Student: Let me start with the molecules. The target is a dUTPase from Eubacteriales, possibly one domain of it, and the binder is a nanobody of 115 residues. Numbering simply runs along each chain, with no antibody scheme.
Target sequence: MELNMELNQLFKIQEIIESNIKNSTNIPEDLLGEENIFDLKFLALQVKLGQLANTTKCYKYHKNNSYRIPKEKLVLRYIDVMKFLLSIGNEHNFNIINKEVIDSVEQPEGVIKAFSQIFSDIIRLKSEILAGTYINSLNIYIELFAKYISLGNNLGLTFEEVYDYYLKYHSC
Starting nanobody: QVQLQESGGGLVQAGGSLRLSCAVSGIAASIVVAYWYRQAPGKQRELVAIIFVDGKTVYADSAKGRFTISRDNTKNTVYLQMDNLKPEDTAVYYCNARRKGRSYWGQGTQVTVSS

Structure prediction before any mutation:
């Protein structure tokens, strides 16, 4: 119940943040183009996901056993990805998802599989949006978002914790 | 065990109507998301309609205005009302339901639309 309100709030806050950025920039939209912004968002999403993966060091065979992930850094990297997911959802009218739908998706087994599947889903989502197939795009977005929430849980982050940090760094 | 069974398919003339049913049996008391797919011979399975637990619906462009997905939670059943059927709607129709991180498929029901 409260989680559904929190998710809806995240989409609304992200919409406001992006509206403020658009109104405050001096760069004319005709110089950037809508296609360039679309490509930039998807590239940024992939870059930020890679930064999160790098922060976890989940892909390294020979990592130092004393390495501990700094909690605040992990959360900030996680939020960086969340911003682009929320932005894409608002842009393409995928912001109709709720907790029950998220909980219905099969969760990846472990962090490495979650990262791999999320990377794959990002590429698939971009392709389906470009093809103009809303129903397919929405279904992939649901899967992607659910896997990303599951990734957060596997990294020791709860949705409530992420929500609180998101509000802290983006309110005001 | 959770099982899905489609019914209501058959032969119908173009312009006609059919109502498909997808009955969920076992202890899957609450369907969170339900889907109708179809697969014509020699083609890939395609998504036709989605219904969410809150009643929101989404349709493929080929189905909009002609098909209506609905659910009856007291019967654990999902429906697809198909109106103004066309020969290109001929396919095996499958229901797919999600609950608690699991996805369940039916065996399919044949719909044949003659001109």
């Amino acid at each position: 119940m409260e989680l559904n309100m929190e998710l809806n709030q995240l989409f609304k806050i992200q919409e406001i943040i992006e509206s403020n950025i658009k109104n405050s920039t001096n760069i004319p939209e005709d110089l950037l183009g809508e296609e360039n912004i679309f490509d930039l968002k998807f590239l940024a999403l992939q870059v930020k996901l890679g930064q999160l993966a790098n922060t976890t060091k989940c892909y390294k065979y020979h990592k130092n056993n004393s390495y501990r992930i700094p909690k605040e850094k992990l959360v900030l990297r996680y939020i960086d990805v969340m911003k682009f997911l929320l932005s894409i959802g608002n842009e393409h009218n995928f912001n109709i998802i709720n907790k029950e739908v998220i909980d219905s998706v099969e969760q990846p087994e472990g962090v490495i599989k979650a990262f791999s599947q999320i990377f794959s889903d990002i590429i698939r989502l971009k392709s389906e949006i470009l093809a103009g197939t809303y129903i397919n795009s929405l279904n992939i977005y649901i899967e992607l978002f659910a896997k990303y929430i599951s990734l957060g849980n596997n990294l020791g982050l709860t949705f409530e914790e992420v929500y609180d940090y998101y509000l802290k760094y983006h309110s005001c | 065990q959770v099982q899905l069974q489609e019914s209501g398919g058959g032969l119908v003339q173009a312009g006609g109507s059919l109502r498909l049913s997808c009955a969920v049996s076992g202890i899957a008391a609450s369907i969170v998301v339900a889907y109708w797919y179809r697969q014509a011979p020699g083609k890939q399975r395609e998504l036709v309609a989605i219904i969410f637990v809150d009643g929101k619906t989404v349709y493929a462009d080929s189905a909009k205005g002609r098909f209506t997905i609905s659910r009856d939670n007291t019967k654990n059943t999902v429906y697809l009302q198909m109106d103004n059927l066309k020969p290109e709607d001929t396919a095996v129709y499958y229901c797919n339901a999600r609950r608690k991180g699991r996805s369940y498929w039916g065996q399919g029901t044949q719909v044949t639309v003659s001109s």
What does the target do, and where does the nanobody sit?

Tutor: A dUTPase breaks down dUTP, which helps keep uracil out of DNA. The modelled site is formed by two helical stretches, E100 to S104 and Y134 to E143, plus nearby loops containing I96, N98 and V105 to Q107. Its middle is greasy, with I96, V101, I135, L138 and I142, while the acids E100, D103, E106 and E143 lie around it.

Student: And how does the starting nanobody meet that surface?

Tutor: In the model, CDR2 covers much of the greasy part: I50 rests on the target's I135, F52 on V101, L138 and I142, and V58 on Y134, I135 and L138. From CDR1, V32 lies against E100 and S104, V33 against V101, and Y35 both touches and hydrogen-bonds N139. Framework residue L47 adds contact with I135 and N139. In CDR3, R98 forms a salt bridge with E143 and touches S104, while the backbone of G101 hydrogen-bonds the backbone of D103 and S104.

Student: Are these measured facts?

Tutor: No. Structures and rankings alike are computed, and nothing here has been tested at the bench. Each mutant is compared with the running best, which at first is the starting design.

Student: The first mutant is Y35I/Y59F. What changes?

Tutor: Y35, in CDR1, hydrogen-bonds and touches the target's N139. Y59, in CDR2, only grazes I135. The double mutant ranks lower, so the starting design remains the running best. The model offers no reliable placement for either new side chain. Isoleucine can't make a side-chain hydrogen bond, so losing the one to N139 probably hurts, though Y59F may share the blame.

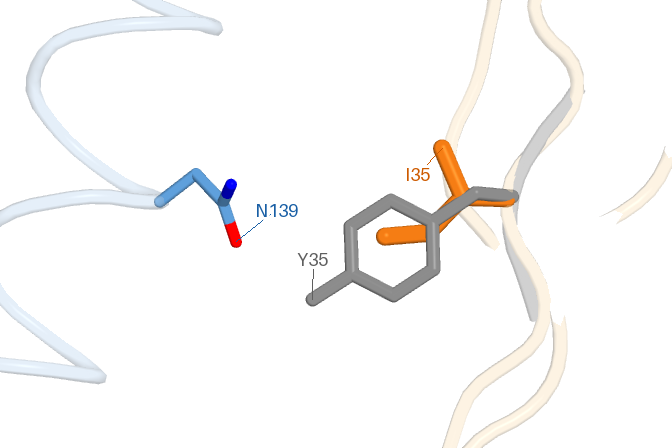
Y35I near the target's N139, with the old side chain in gray, the new one in orange and the target in blue, the mutant being laid onto the earlier pose. These views use one predicted model apiece and draw its polar contacts as dashes; some don't hold up in repeat predictions, and the text doesn't count them.

Student: Next is Y35F/I50P, on the same starting design.

Tutor: Y35 is the partner of N139 again, and I50, in CDR2, rests on the target's I135. This mutant also ranks lower, and nothing is carried forward. The predicted pose is too uncertain to read new contacts from. Phenylalanine keeps the ring but drops the hydroxyl, which fits a need for polarity beside N139. Proline, however, is a disruptive change in its own right, so the two effects can't be separated.

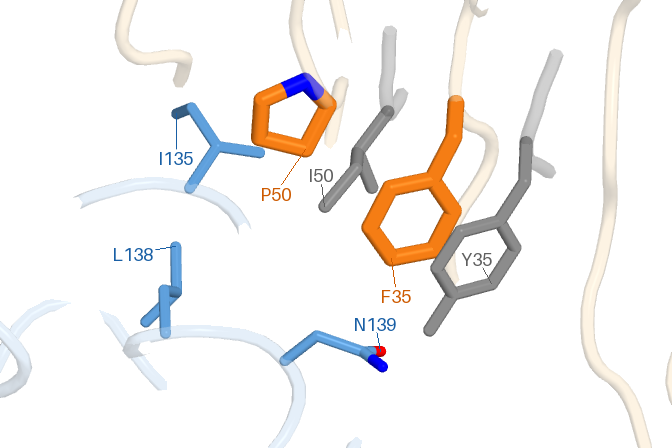
Y35F and I50P beside the target's I135, L138 and N139.

Student: Now CDR3: R98S/G101S.

Tutor: R98 pairs its positive charge with the target's E143 and touches S104. G101 contributes backbone hydrogen bonds to D103 and S104. With both replaced by serine, the design ranks lower and the running best is unchanged. The modelled interface can't be trusted in detail. Serine has no charge to offer E143, a likely cost, but this pair alone doesn't say what G101S contributes.

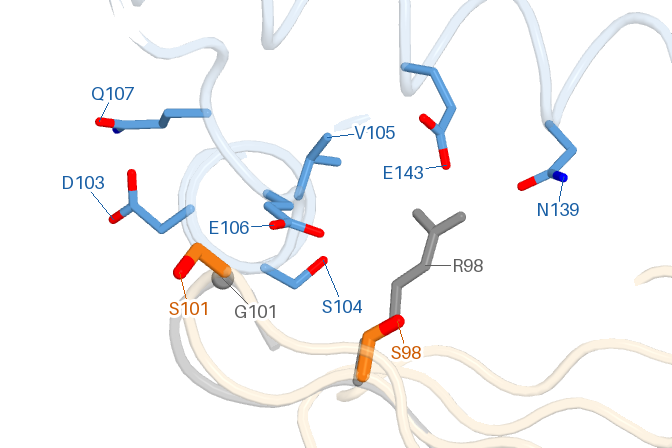
R98S and G101S laid onto the earlier pose, with the target's D103 to Q107, N139 and E143.

Student: What about K56E/Y59S in CDR2?

Tutor: K56 makes slight contact with the target's I96, and Y59 has a similarly light touch on I135. The mutant ranks lower than the running best, which is still the starting design. Again there is no dependable pose. Glutamate brings a negative charge to a site already rich in acids, a plausible penalty, while Y59S swaps an aromatic ring for a small polar group. Either could matter.

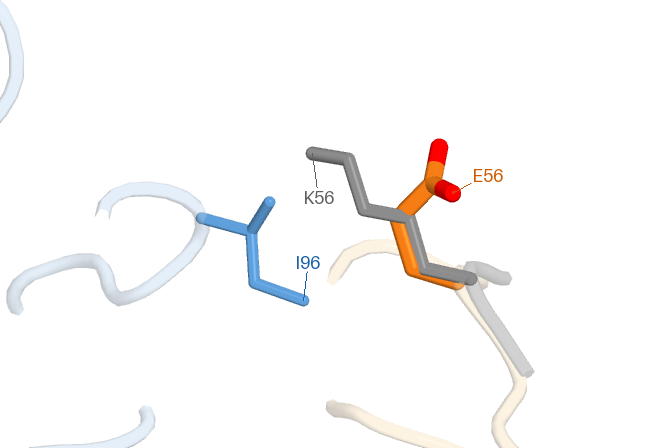
K56E laid onto the earlier pose, next to the target's I96.

Student: Then a single mutation, D54N.

Tutor: D54 is in CDR2 and just brushes the target's N98. On the starting design, D54N ranks lower and is not kept. N54 has no well-defined placement in the prediction. The contacts don't explain this result: the side chains are close in size, and losing a negative charge near an acidic site might have been expected to help.

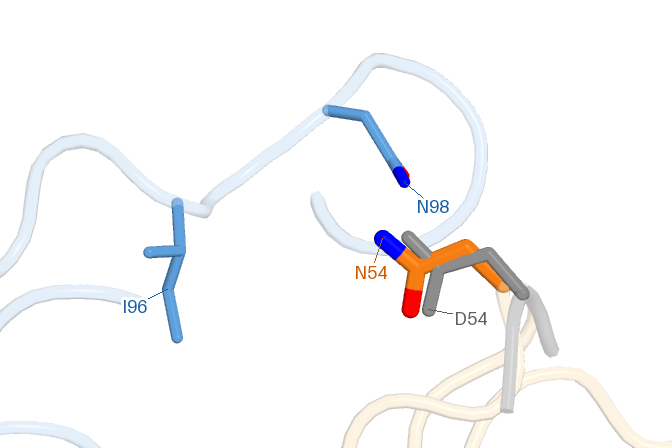
D54N laid onto the earlier pose, with the target's I96 and N98.

Student: V53H/G101N comes next.

Tutor: V53, in CDR2, lightly meets the target's E100, and G101 has its backbone bonds to D103 and S104. This mutant ranks higher and becomes the running best. H53 finds no stable partner on the target. N101 keeps a backbone hydrogen bond with D103, and its side chain adds one to the backbone of Q107. That new polar contact may be the source of the gain, but H53 arrives with it, so the credit stays shared.

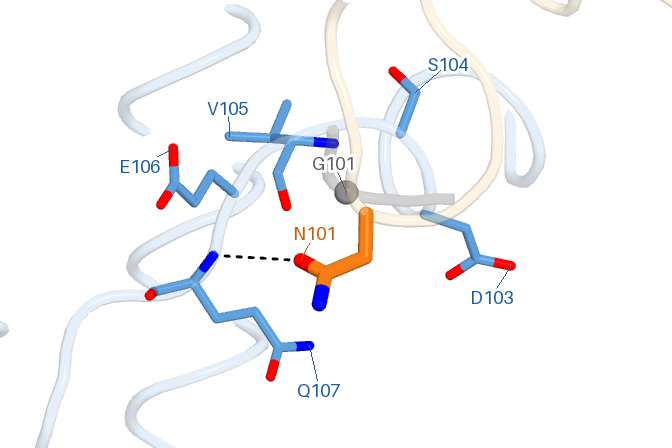
G101N beside the target's D103, S104, V105, E106 and Q107.

Student: On that new background, F52V/R99K.

Tutor: F52, in CDR2, now reaches the target's I96, V101, L138 and I142. R99, in CDR3, has only a glancing contact with S104. The mutant ranks far lower, and the running best keeps both original residues. No new contact is predicted with confidence. Valine is much smaller than phenylalanine and would fill less of the greasy patch, although R99K could also contribute.

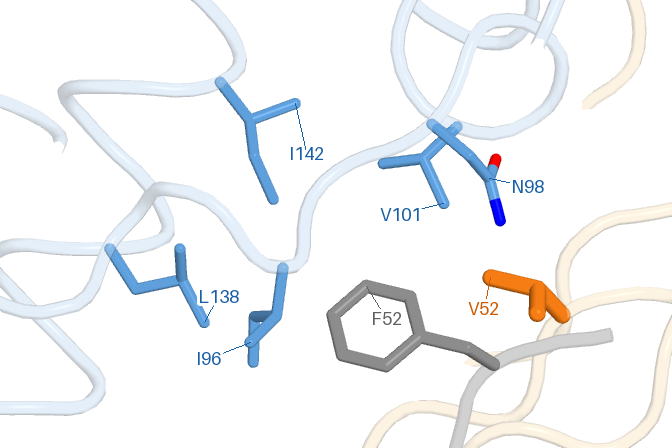
F52V among the target's I96, N98, V101, L138 and I142.

Student: R98S returns, this time alone.

Tutor: R98 still has its salt bridge with the target's E143 and its contact with S104. The mutant ranks lower, so R98 stays. S98 isn't placed reliably, but here the mutation is isolated: in the running best, replacing this arginine is enough to weaken predicted binding. The likely reason is the lost charge pairing with E143.

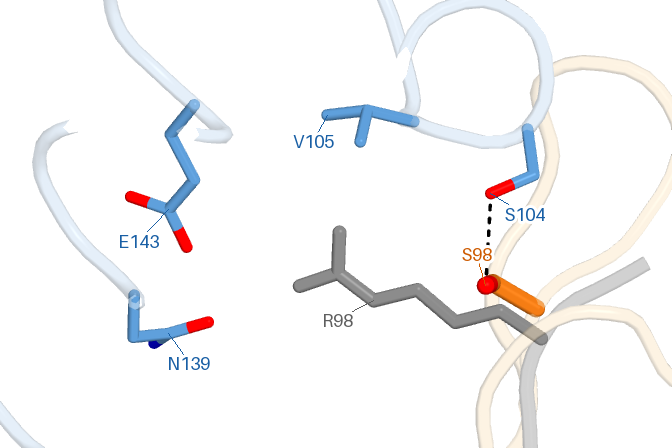
R98S near the target's S104, V105, N139 and E143.

Student: D54N also returns, now on the background carrying H53 and N101.

Tutor: D54 still does little more than skim the target's N98. This time the mutant ranks higher, and N54 joins the running best. N54 has the same light contact with N98, while the neighbouring K56 now rests on I96. That extra contact may help, but the contacts don't show why the same mutation ranks lower on the starting design. Its value seems to depend on its surroundings.

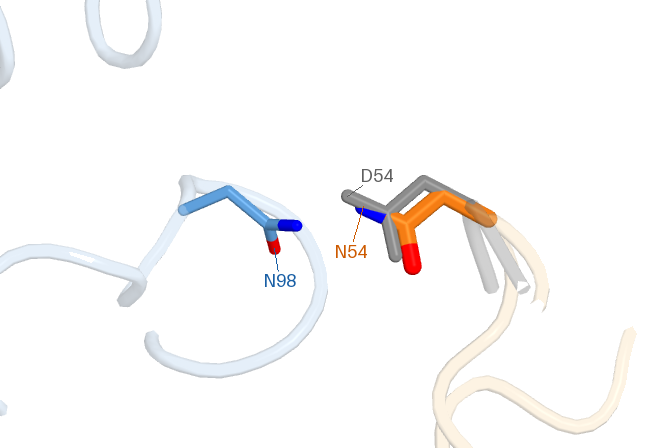
D54N beside the target's N98.

Student: Next is H53V/N101K. What is at stake?

Tutor: H53 has no steady contact with the target. N101 hydrogen-bonds D103 through its backbone and the backbone of Q107 through its side chain. The mutant ranks lower, so H53 and N101 remain. V53 goes back to a faint touch on E100, and K101 keeps the backbone bond to D103 while lying against Q107. The lost side-chain hydrogen bond to Q107 could be the cost, but H53V is mixed in, so this doesn't condemn lysine at 101.

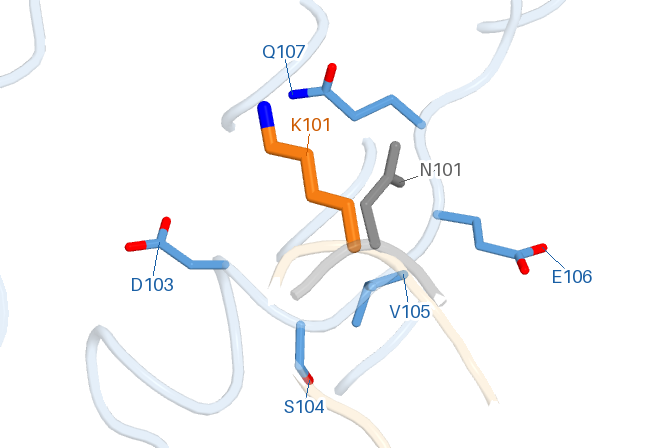
N101K beside the target's D103, S104, V105, E106 and Q107.

Student: And I50S/V58F?

Tutor: Both residues are in CDR2. I50 rests on the target's I135, and V58 on Y134, I135 and L138. The pair ranks far lower and is dropped. The model can't settle on a trustworthy arrangement. Polar serine suits a greasy neighbour like I135 poorly, and phenylalanine may be too bulky where valine fits, but neither mutation is tested alone.

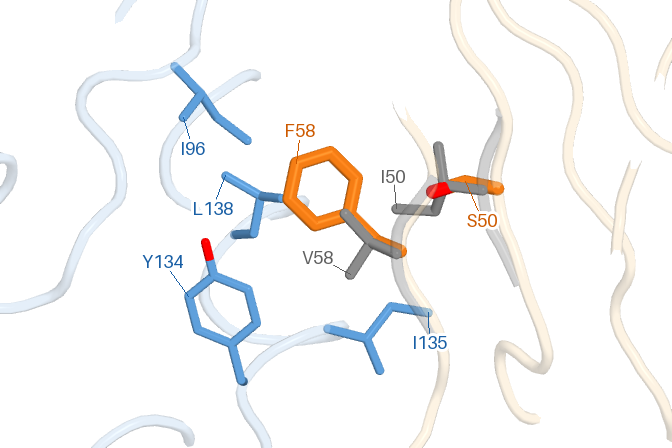
I50S and V58F laid onto the earlier pose, with the target's I96, Y134, I135 and L138.

Student: F52V by itself, then.

Tutor: In the current running best, F52 touches the target's V101 and I142. The single mutant ranks far lower, so F52 stays. Where V52 would sit is unclear. With no second mutation to confuse matters, the size of F52 itself looks important: valine is greasy too, but offers much less surface to this patch.

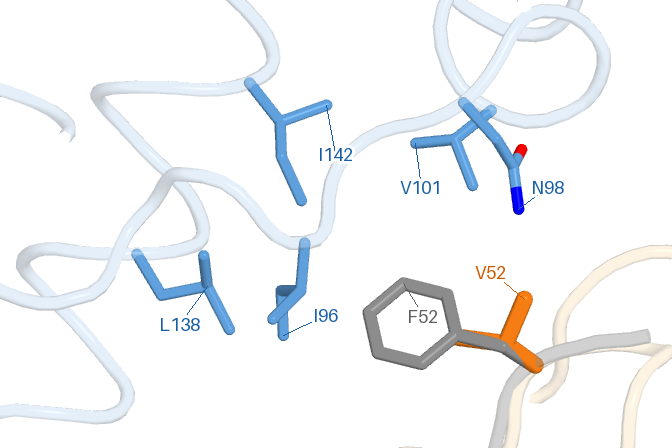
F52V laid onto the earlier pose, near the target's I96, N98, V101, L138 and I142.

Student: R98L/N101F changes both ends of the CDR3 contact.

Tutor: R98 has the salt bridge with the target's E143 and contact with S104, and N101 has its hydrogen bonds to D103 and Q107. The mutant ranks far lower, leaving the running best as it is. The new side chains have no believable pose. Two greasy residues replace a charged one and a polar one in an acidic, polar area, a probable mismatch, though the share of each is unknown.

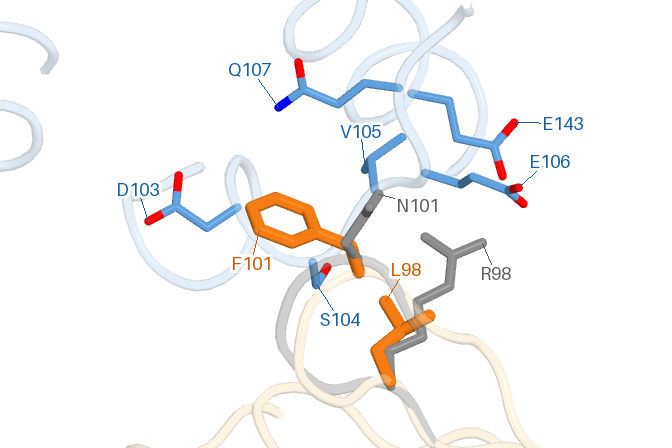
R98L and N101F laid onto the earlier pose, with the target's D103 to Q107 and E143.

Student: K100R keeps the charge. How does it fare?

Tutor: K100, in CDR3, has marginal contact with the target's D103 and S104. Even so, the mutant ranks far lower, and K100 is retained. R100 isn't positioned with any confidence. Charge can't be the explanation, since both residues are positive, and the contacts supply no other. Arginine's bulkier head group is one possibility.

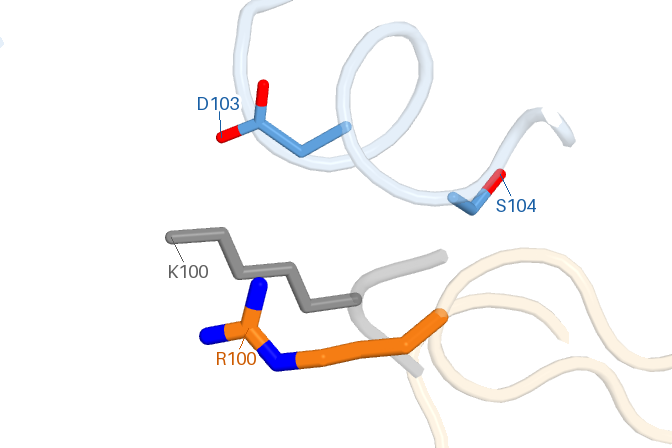
K100R beside the target's D103 and S104.

Student: The next mutant is K56L/N101K.

Tutor: K56 lies on the target's I96, and N101 again bonds D103 and Q107. The mutant ranks higher and becomes the running best. L56 keeps the contact with I96. The backbone of K101 now hydrogen-bonds S104, and its side chain lies along V105 and Q107. V33 gains contact with V101, while R98 loses its touch on S104. Greasy leucine suits I96, and a positive lysine suits an acidic neighbourhood, but the two mutations share the credit.

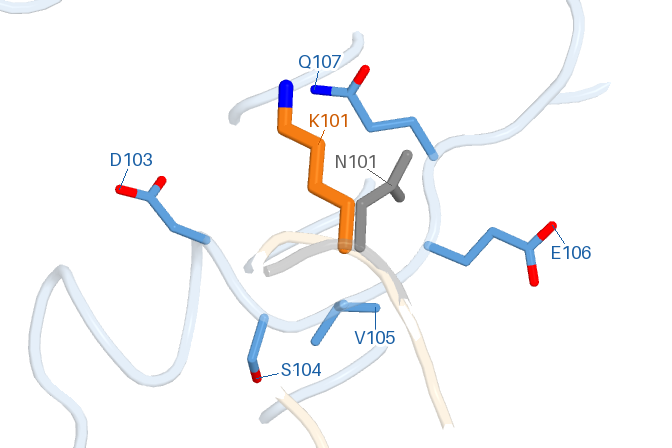
N101K beside the target's D103, S104, V105, E106 and Q107.

Student: Where does that leave the design?

Tutor: That last mutant is the overall best, differing from the start by V53H/D54N/K56L/G101K. It ranks far higher than the starting design, and its predicted interface is moderately confident.
Final nanobody: QVQLQESGGGLVQAGGSLRLSCAVSGIAASIVVAYWYRQAPGKQRELVAIIFHNGLTVYADSAKGRFTISRDNTKNTVYLQMDNLKPEDTAVYYCNARRKKRSYWGQGTQVTVSS

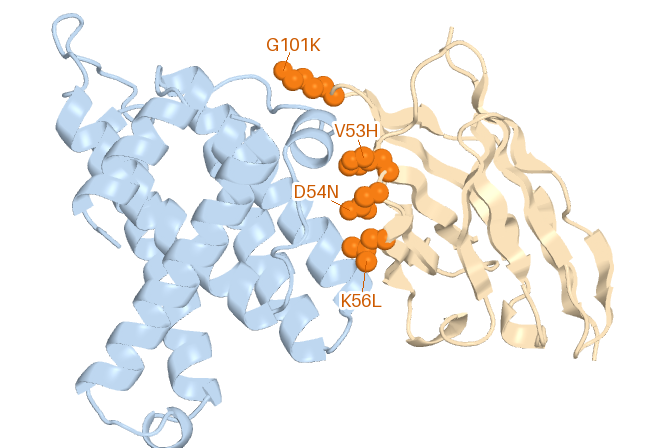
The whole final complex, with the target in pale blue, the nanobody in pale orange and the side chains that differ from the start as orange spheres.

Student: So what does this target want from a binder?

Tutor: The predictions favor a greasy CDR2 core framed by well-placed polar and charged groups. F52 is the clearest case: keep a large aromatic there, over the target's V101, L138 and I142, and avoid trimming it to valine. I50 and V58 appear to want to stay greasy and moderate in size, though their replacements were only tested together or with other mutations. At 56, leucine against I96 looks suitable and glutamate looks risky, again from paired mutations.

Student: And the polar positions?

Tutor: Keep R98 for its salt bridge with E143; serine ranks lower even alone. Keep Y35, whose ring and hydroxyl both serve N139, with the caution that its mutants carried second changes. Keep K100 too, as even arginine ranks far lower there. Position 101 favors a polar or positive side chain that reaches the V105 to Q107 stretch, but lysine ranks lower alongside H53V and higher alongside K56L, so its partners matter.

Student: What about 53, 54 and 59?

Tutor: H53 touches E100 in the final model, but its own effect is never isolated. N54 helps only once H53 and N101 are present, so a mutation that fails on one background can deserve another look on a later one. Y59 is best left alone for now, since both mutants that change it rank lower, each with a second mutation on board.